# Designing a minibinder against a response regulator

The target is a response regulator transcription factor from Gammaproteobacteria.

Target sequence: MSDVLIVEDDLQLREMLCYFLRNVEGYSVDCLSSGEGATEIIMDRAPQLVLLDIQLPHTSGLSVLENLRQQGSTIPVIIMTANDNEITETNALTIGANDYITKPVRTNALRERIRKVLEQKPSIHSRV

Starting binder sequence: MKKEFEEIMFELLDKIKNPKDRKFVWRQFLKAAEKTDGKKAVEYVNEQIEWWEDVLEIRDENQ

Modelled complex:
Amino acid sequence: MSDVLIVEDDLQLREMLCYFLRNVEGYSVDCLSSGEGATEIIMDRAPQLVLLDIQLPHTSGLSVLENLRQQGSTIPVIIMTANDNEITETNALTIGANDYITKPVRTNALRERIRKVLEQKPSIHSRV
Amino acid sequence: MKKEFEEIMFELLDKIKNPKDRKFVWRQFLKAAEKTDGKKAVEYVNEQIEWWEDVLEIRDENQ
């Protein structure tokens, strides 16, 4: 089980994101290069967070997200999009995305959104 | 690859002390330079420079 699973078809962007999150931020990271079968893989691997590109060849990232939610997954999803089109962003949030990032991805924005999602995990307070 | 971008890229690479990281970032710059659309290539190289500058700044903060 990884901290972050990335779905991104652009090899260079995928490598940039993996390097930053693994080697600078210290997360365990899995990567998928396509949306095909991504829903099943995400359900099986159960990452703590999915970073999901909407613009995938042959499969919309929104379809992956919609399938996840229809199957009852509550795994947090942060959408990446090259388009500042409010309709696309609104559709993603309506389907159940937790946040979104507009490309080009900025390290501080990515860092903040991932930390926010992962830091919402239950604290160690259970021993009171 | 344009001369002005080469100098910026080498200056940034000099900030990376770990040889594996330096080689990885260098390969990323080479891939960026392979784009043939002059305007898109310049924009893409600038985005790469900004990304790696930010990454190095965060790495310094994490030390």

All structures and effects on binding described here were predicted by computation, not measured.

## Binder helices 2 and 3 opposite the target's Q12 to V24

The first variant made the change D21E, at a helix 2 aspartate that hydrogen-bonded to and packed against target Y19. Predicted binding stayed about as it was. Glutamate kept both contacts, suggesting room for a longer acid, but the starting design remained the incumbent, the best design so far.

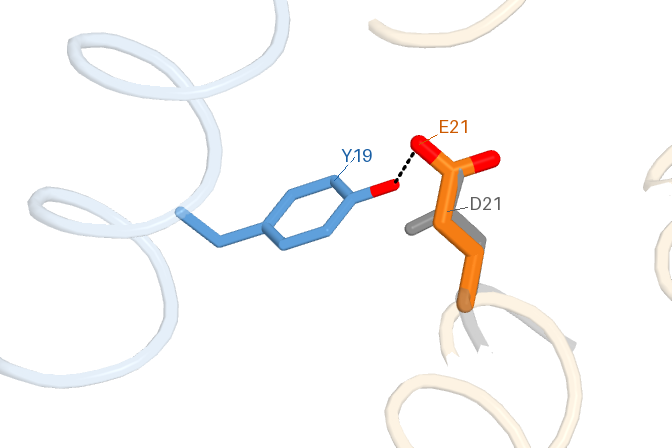
D21E beside target Y19, with the old side chain gray, the new one orange and target residues blue. In every panel, a dashed line is a polar contact in that particular model; the text goes by what most predictions agree on, which may be fewer bonds.

Next came D21Q, A32L and E47Q. Besides D21's contact with target Y19, A32 had grazed target Q12 and E47 had rested on target P104. Engineered into the incumbent, these changes loosened predicted binding. The binder could not be placed reliably, leaving the cause unresolved.

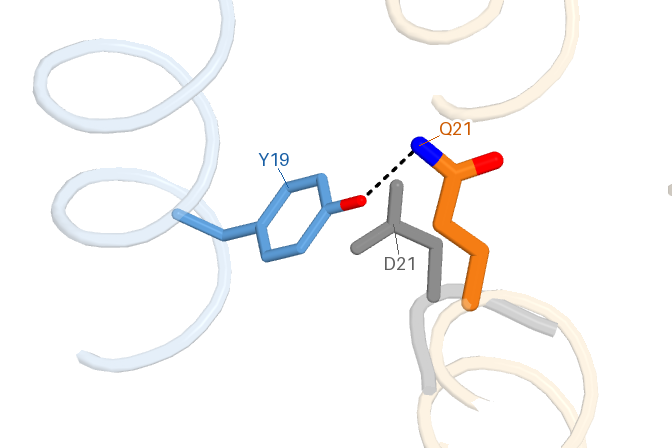
D21Q near target Y19.

Q28G and I58A shortened a glutamine that hydrogen-bonded to target Q12 and E15, and an isoleucine that packed against target F20, V24 and R111. Following these changes, computed binding was reduced. No dependable structure emerged, but losing polar bonds and hydrophobic packing together could plausibly explain the decline.

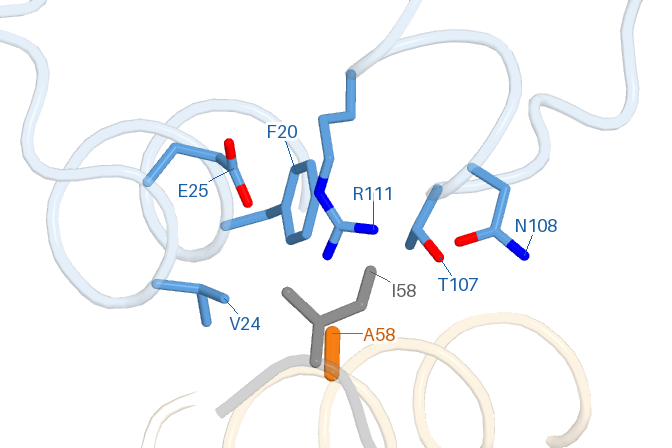
I58A with target F20, V24 and R111 among its neighbors.

E61A replaced a helix 3 glutamate that only brushed target R111. The variant was predicted to bind about as strongly as the incumbent. Alanine made no lasting contact, so the glutamate had probably contributed little in this design.

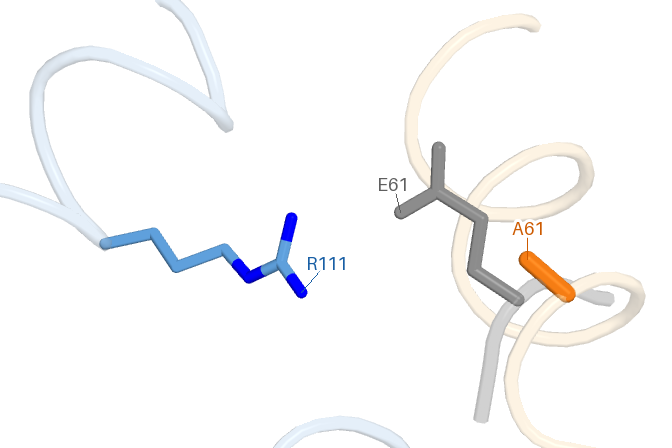
E61A near target R111.

F24Y and Y44R altered two aromatic residues: F24 lay against target E15 and Y19, while Y44 packed on and hydrogen-bonded to target Q12. With both applied, binding was expected to weaken. The binding geometry was uncertain, and neither the added hydroxyl nor the added charge could be singled out.

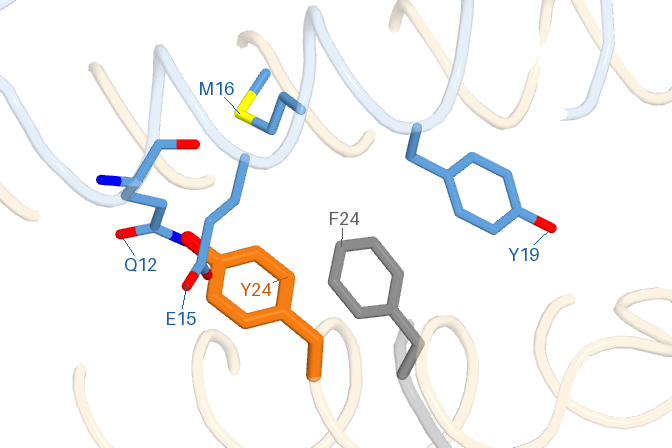
F24Y, overlaid on the earlier design's pose, with target Q12, E15, M16 and Y19.

K31R and Q48M changed a lysine salt-bridged to target E15 and a glutamine that hydrogen-bonded to target Q12 and packed on M16. In the model, the variant bound much as before. Arginine kept the bridge and reached target L11, while methionine kept only the M16 contact, suggesting that the hydrogen bond was dispensable.

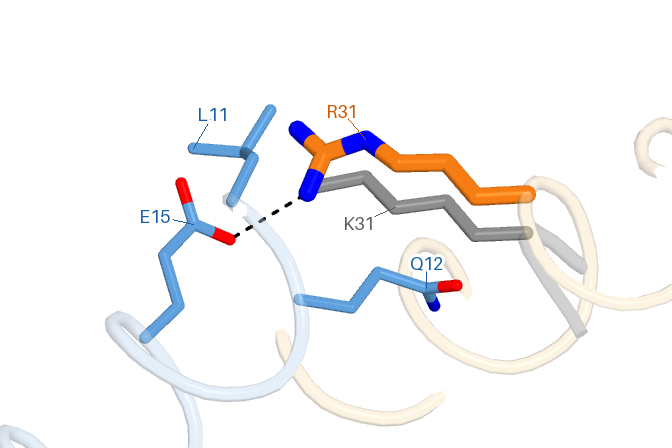
K31R with target L11, Q12 and E15.

V55A trimmed a helix 3 valine that packed against target Y19 and F20. This left predicted binding essentially intact. Alanine still touched F20, and new hydrogen bonds, including one from binder K20 to target N23, may have offset the lost contacts.

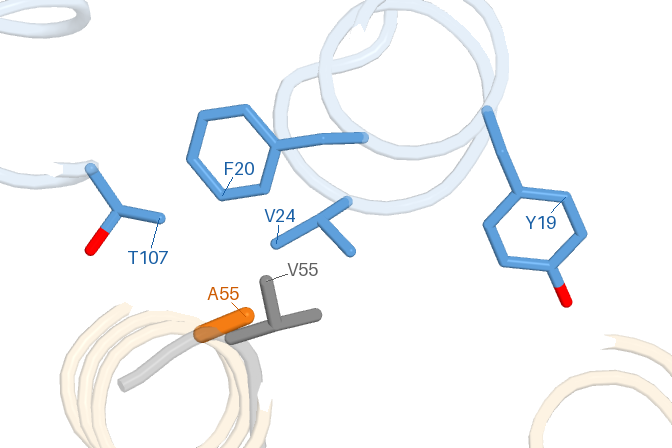
V55A with target Y19, F20, V24 and T107.

D21Q returned with W51L and D54G. D21 had engaged target Y19, D54 had touched target T107, and W51 had spanned target M16, L17, F20 and V105 through T107. Together, the changes loosened modelled binding. No trustworthy pose was found. Leucine cannot cover as much surface as tryptophan, and glycine tends to destabilize helices, but either explanation remained an inference.

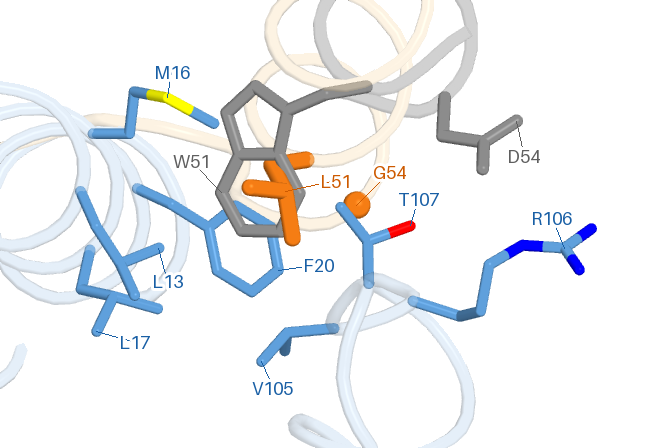
W51L and D54G, overlaid on the earlier pose, with target residues including M16, F20 and T107.

E11G, K31F and W52M affected a helix 1 residue with no steady target contact, the lysine paired with target E15, and a tryptophan lying on target M16 and Y19. Afterward, computed binding was about unaltered. F31 packed on target L11, M52 lost touch with the target, and binder F24 reached M16, perhaps compensating. Unlike its neighbor W51, W52 could evidently give up its contacts here.

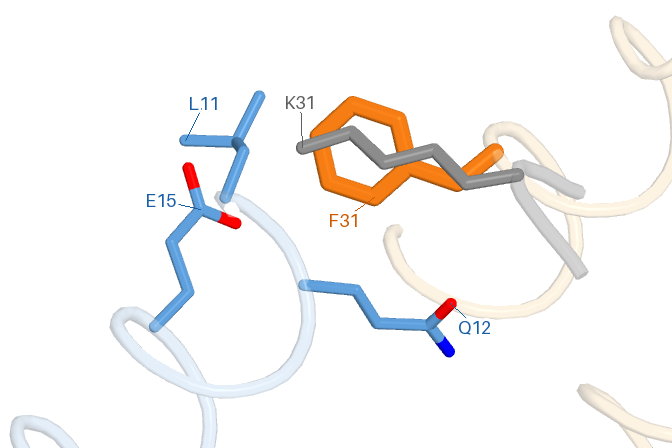
K31F with target L11, Q12 and E15.

D21S and V55I changed the aspartate on target Y19 and the valine on target Y19 and F20. This variant was predicted to bind less strongly than the incumbent. Its placement was unreliable; serine might have been too short, or isoleucine too bulky.

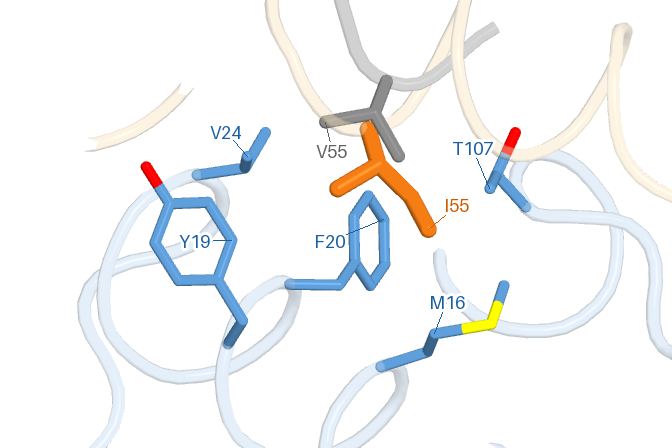
V55I with target M16, Y19, F20, V24 and T107.

## The edges of the interface near target P104 and Q12

E47D shortened the helix 3 glutamate resting on target P104. With it applied, predicted binding was maintained. Aspartate still reached the proline, so the extra length seemed unnecessary. The starting design was still the incumbent.

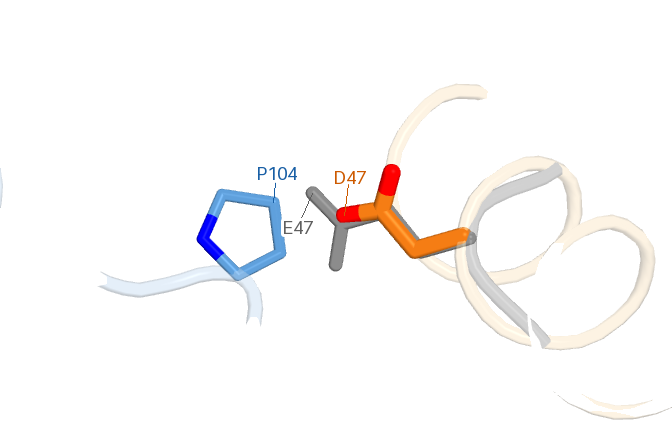
E47D beside target P104.

Y44G removed the helix 3 tyrosine that packed on and hydrogen-bonded to target Q12. The modelled binder held the target more tightly, and this variant became the incumbent. G44 made no steady contact, binder Q48 lost its bond to Q12, and binder N62 gained one to target E25. Removing the ring may have let the helix settle differently, although the contacts did not clearly explain the gain.

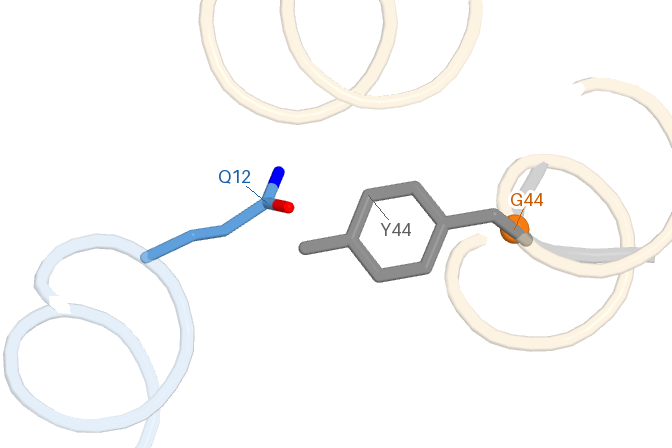
Y44G beside target Q12.

D21I, K31F and E61W replaced three polar residues. In the new incumbent, D21 bonded to target Y19, K31 touched target Q12 and paired with E15, and E61 formed a salt bridge with target R111. The changes sharply weakened predicted binding, and no credible pose remained. K31F had been tolerated in another combination, so the other changes or the cumulative loss of polar partners were likelier causes.

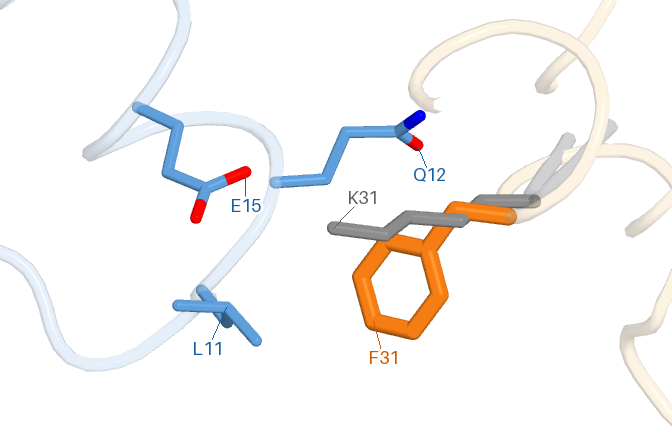
K31F near target L11, Q12 and E15.

K20Q and Q48L changed a helix 2 lysine without steady contacts and a helix 3 glutamine packed on target M16. Engineered into the incumbent, the pair tightened predicted binding and was carried forward. Q20 made a backbone hydrogen bond with target Y19, while L48 only skimmed target Q12 and M16. Binder D21 and G44 gained backbone bonds to Y19 and Q12 respectively, and binder F24 reached M16, although binder Q28 let go of Q12. Better seating of the helices was a plausible reason, but neither change was tested alone.

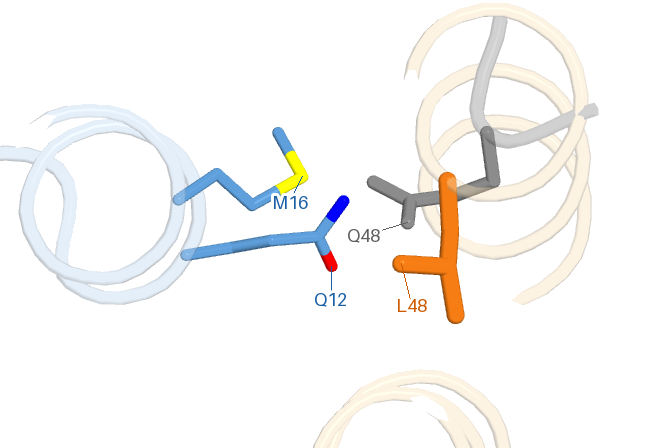
Q48L with target Q12 and M16.

## The end of helix 3 and its polar partners

Q20M, K31D and R59Y came next. Q20 had bonded to target Y19, K31 had paired with target E15, and R59 had packed on target V24 while bonding to the backbone of N23. Following these changes, computed binding was greatly reduced. All three polar links disappeared, and Y59 scarcely reached V24. Placing an acid near target E15 may have added repulsion to those losses.

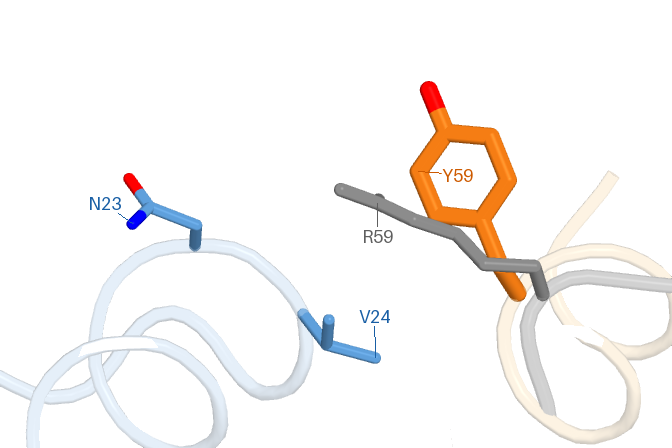
R59Y with target N23 and V24.

K31Y, D54E and R59F again altered the partners of target E15 and N23, along with an aspartate that now salt-bridged target R106 and touched T107. The variant was predicted to bind far less strongly than the incumbent. E54 added hydrogen bonds to T107, but Y31 and F59 only packed against target Q12 and V24 respectively. Aromatic packing apparently failed to replace the salt bridge and backbone hydrogen bond.

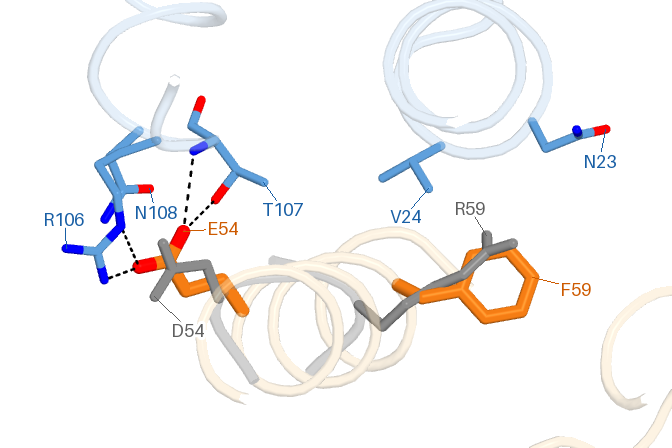
D54E and R59F with target N23, V24, R106, T107 and N108.

W52V, D54E and N62R changed a tryptophan on target Y19, the aspartate at target R106 and T107, and an asparagine grazing target V24 and E25. With these applied, predicted binding was enhanced, and all three were kept. V52 made no steady contact, while binder W51 picked up Y19 and lost target L17, V105 and T107. E54 retained the R106 bridge and bonded to T107's side chain and backbone. R62 bonded to V24's backbone and paired with E25, despite lying near the positive target residues R111 and R115. The added polar links probably helped, though no single change could be credited.

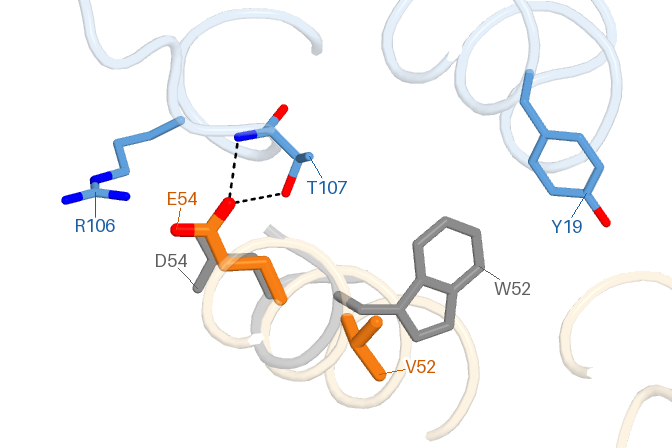
D54E and W52V with target Y19, R106 and T107.

## What the target wants

That variant was the best overall. It carried K20Q, Y44G, Q48L, W52V, D54E and N62R, had a confidently modelled interface, and was predicted to bind far better than the start.

Final binder sequence: MKKEFEEIMFELLDKIKNPQDRKFVWRQFLKAAEKTDGKKAVEGVNELIEWVEEVLEIRDERQ

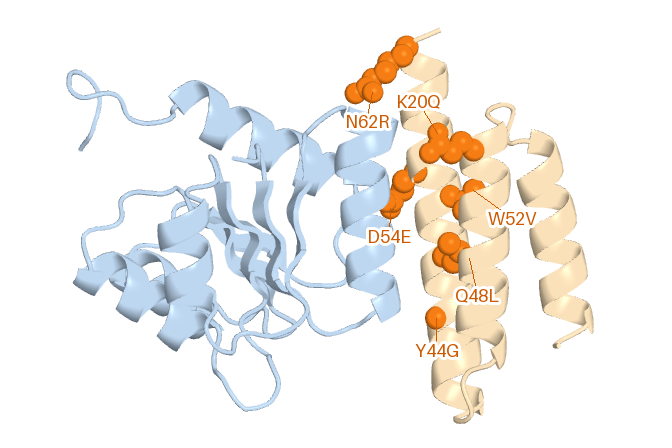
The final complex, with the target pale blue, the binder pale orange and the changed side chains as orange spheres.

The predictions favored a hydrophobic center on target M16, Y19 and F20, covered by binder aromatics F24 and W51 and the aliphatic I58. Position 55 accepted valine or alanine, and position 52 needed no large ring. At position 44, glycine outperformed tyrosine, the only gain traced to a single change.

Around that center, the favored design supplied matched polar partners: Q20 and an acid at 21 for target Y19, Q28 and a basic residue at 31 for target E15, acids at 50, 54 and 61 for target R106 and R111, and arginines at 59 and 62 for target N23's backbone and E25.

The predictions argued against shrinking W51 or I58, removing the acid at 21, or placing an aromatic at 59, although each warning came from combined changes. Above all, they disfavored trading several polar partners at once for hydrophobic or mismatched side chains, which every large predicted loss had in common.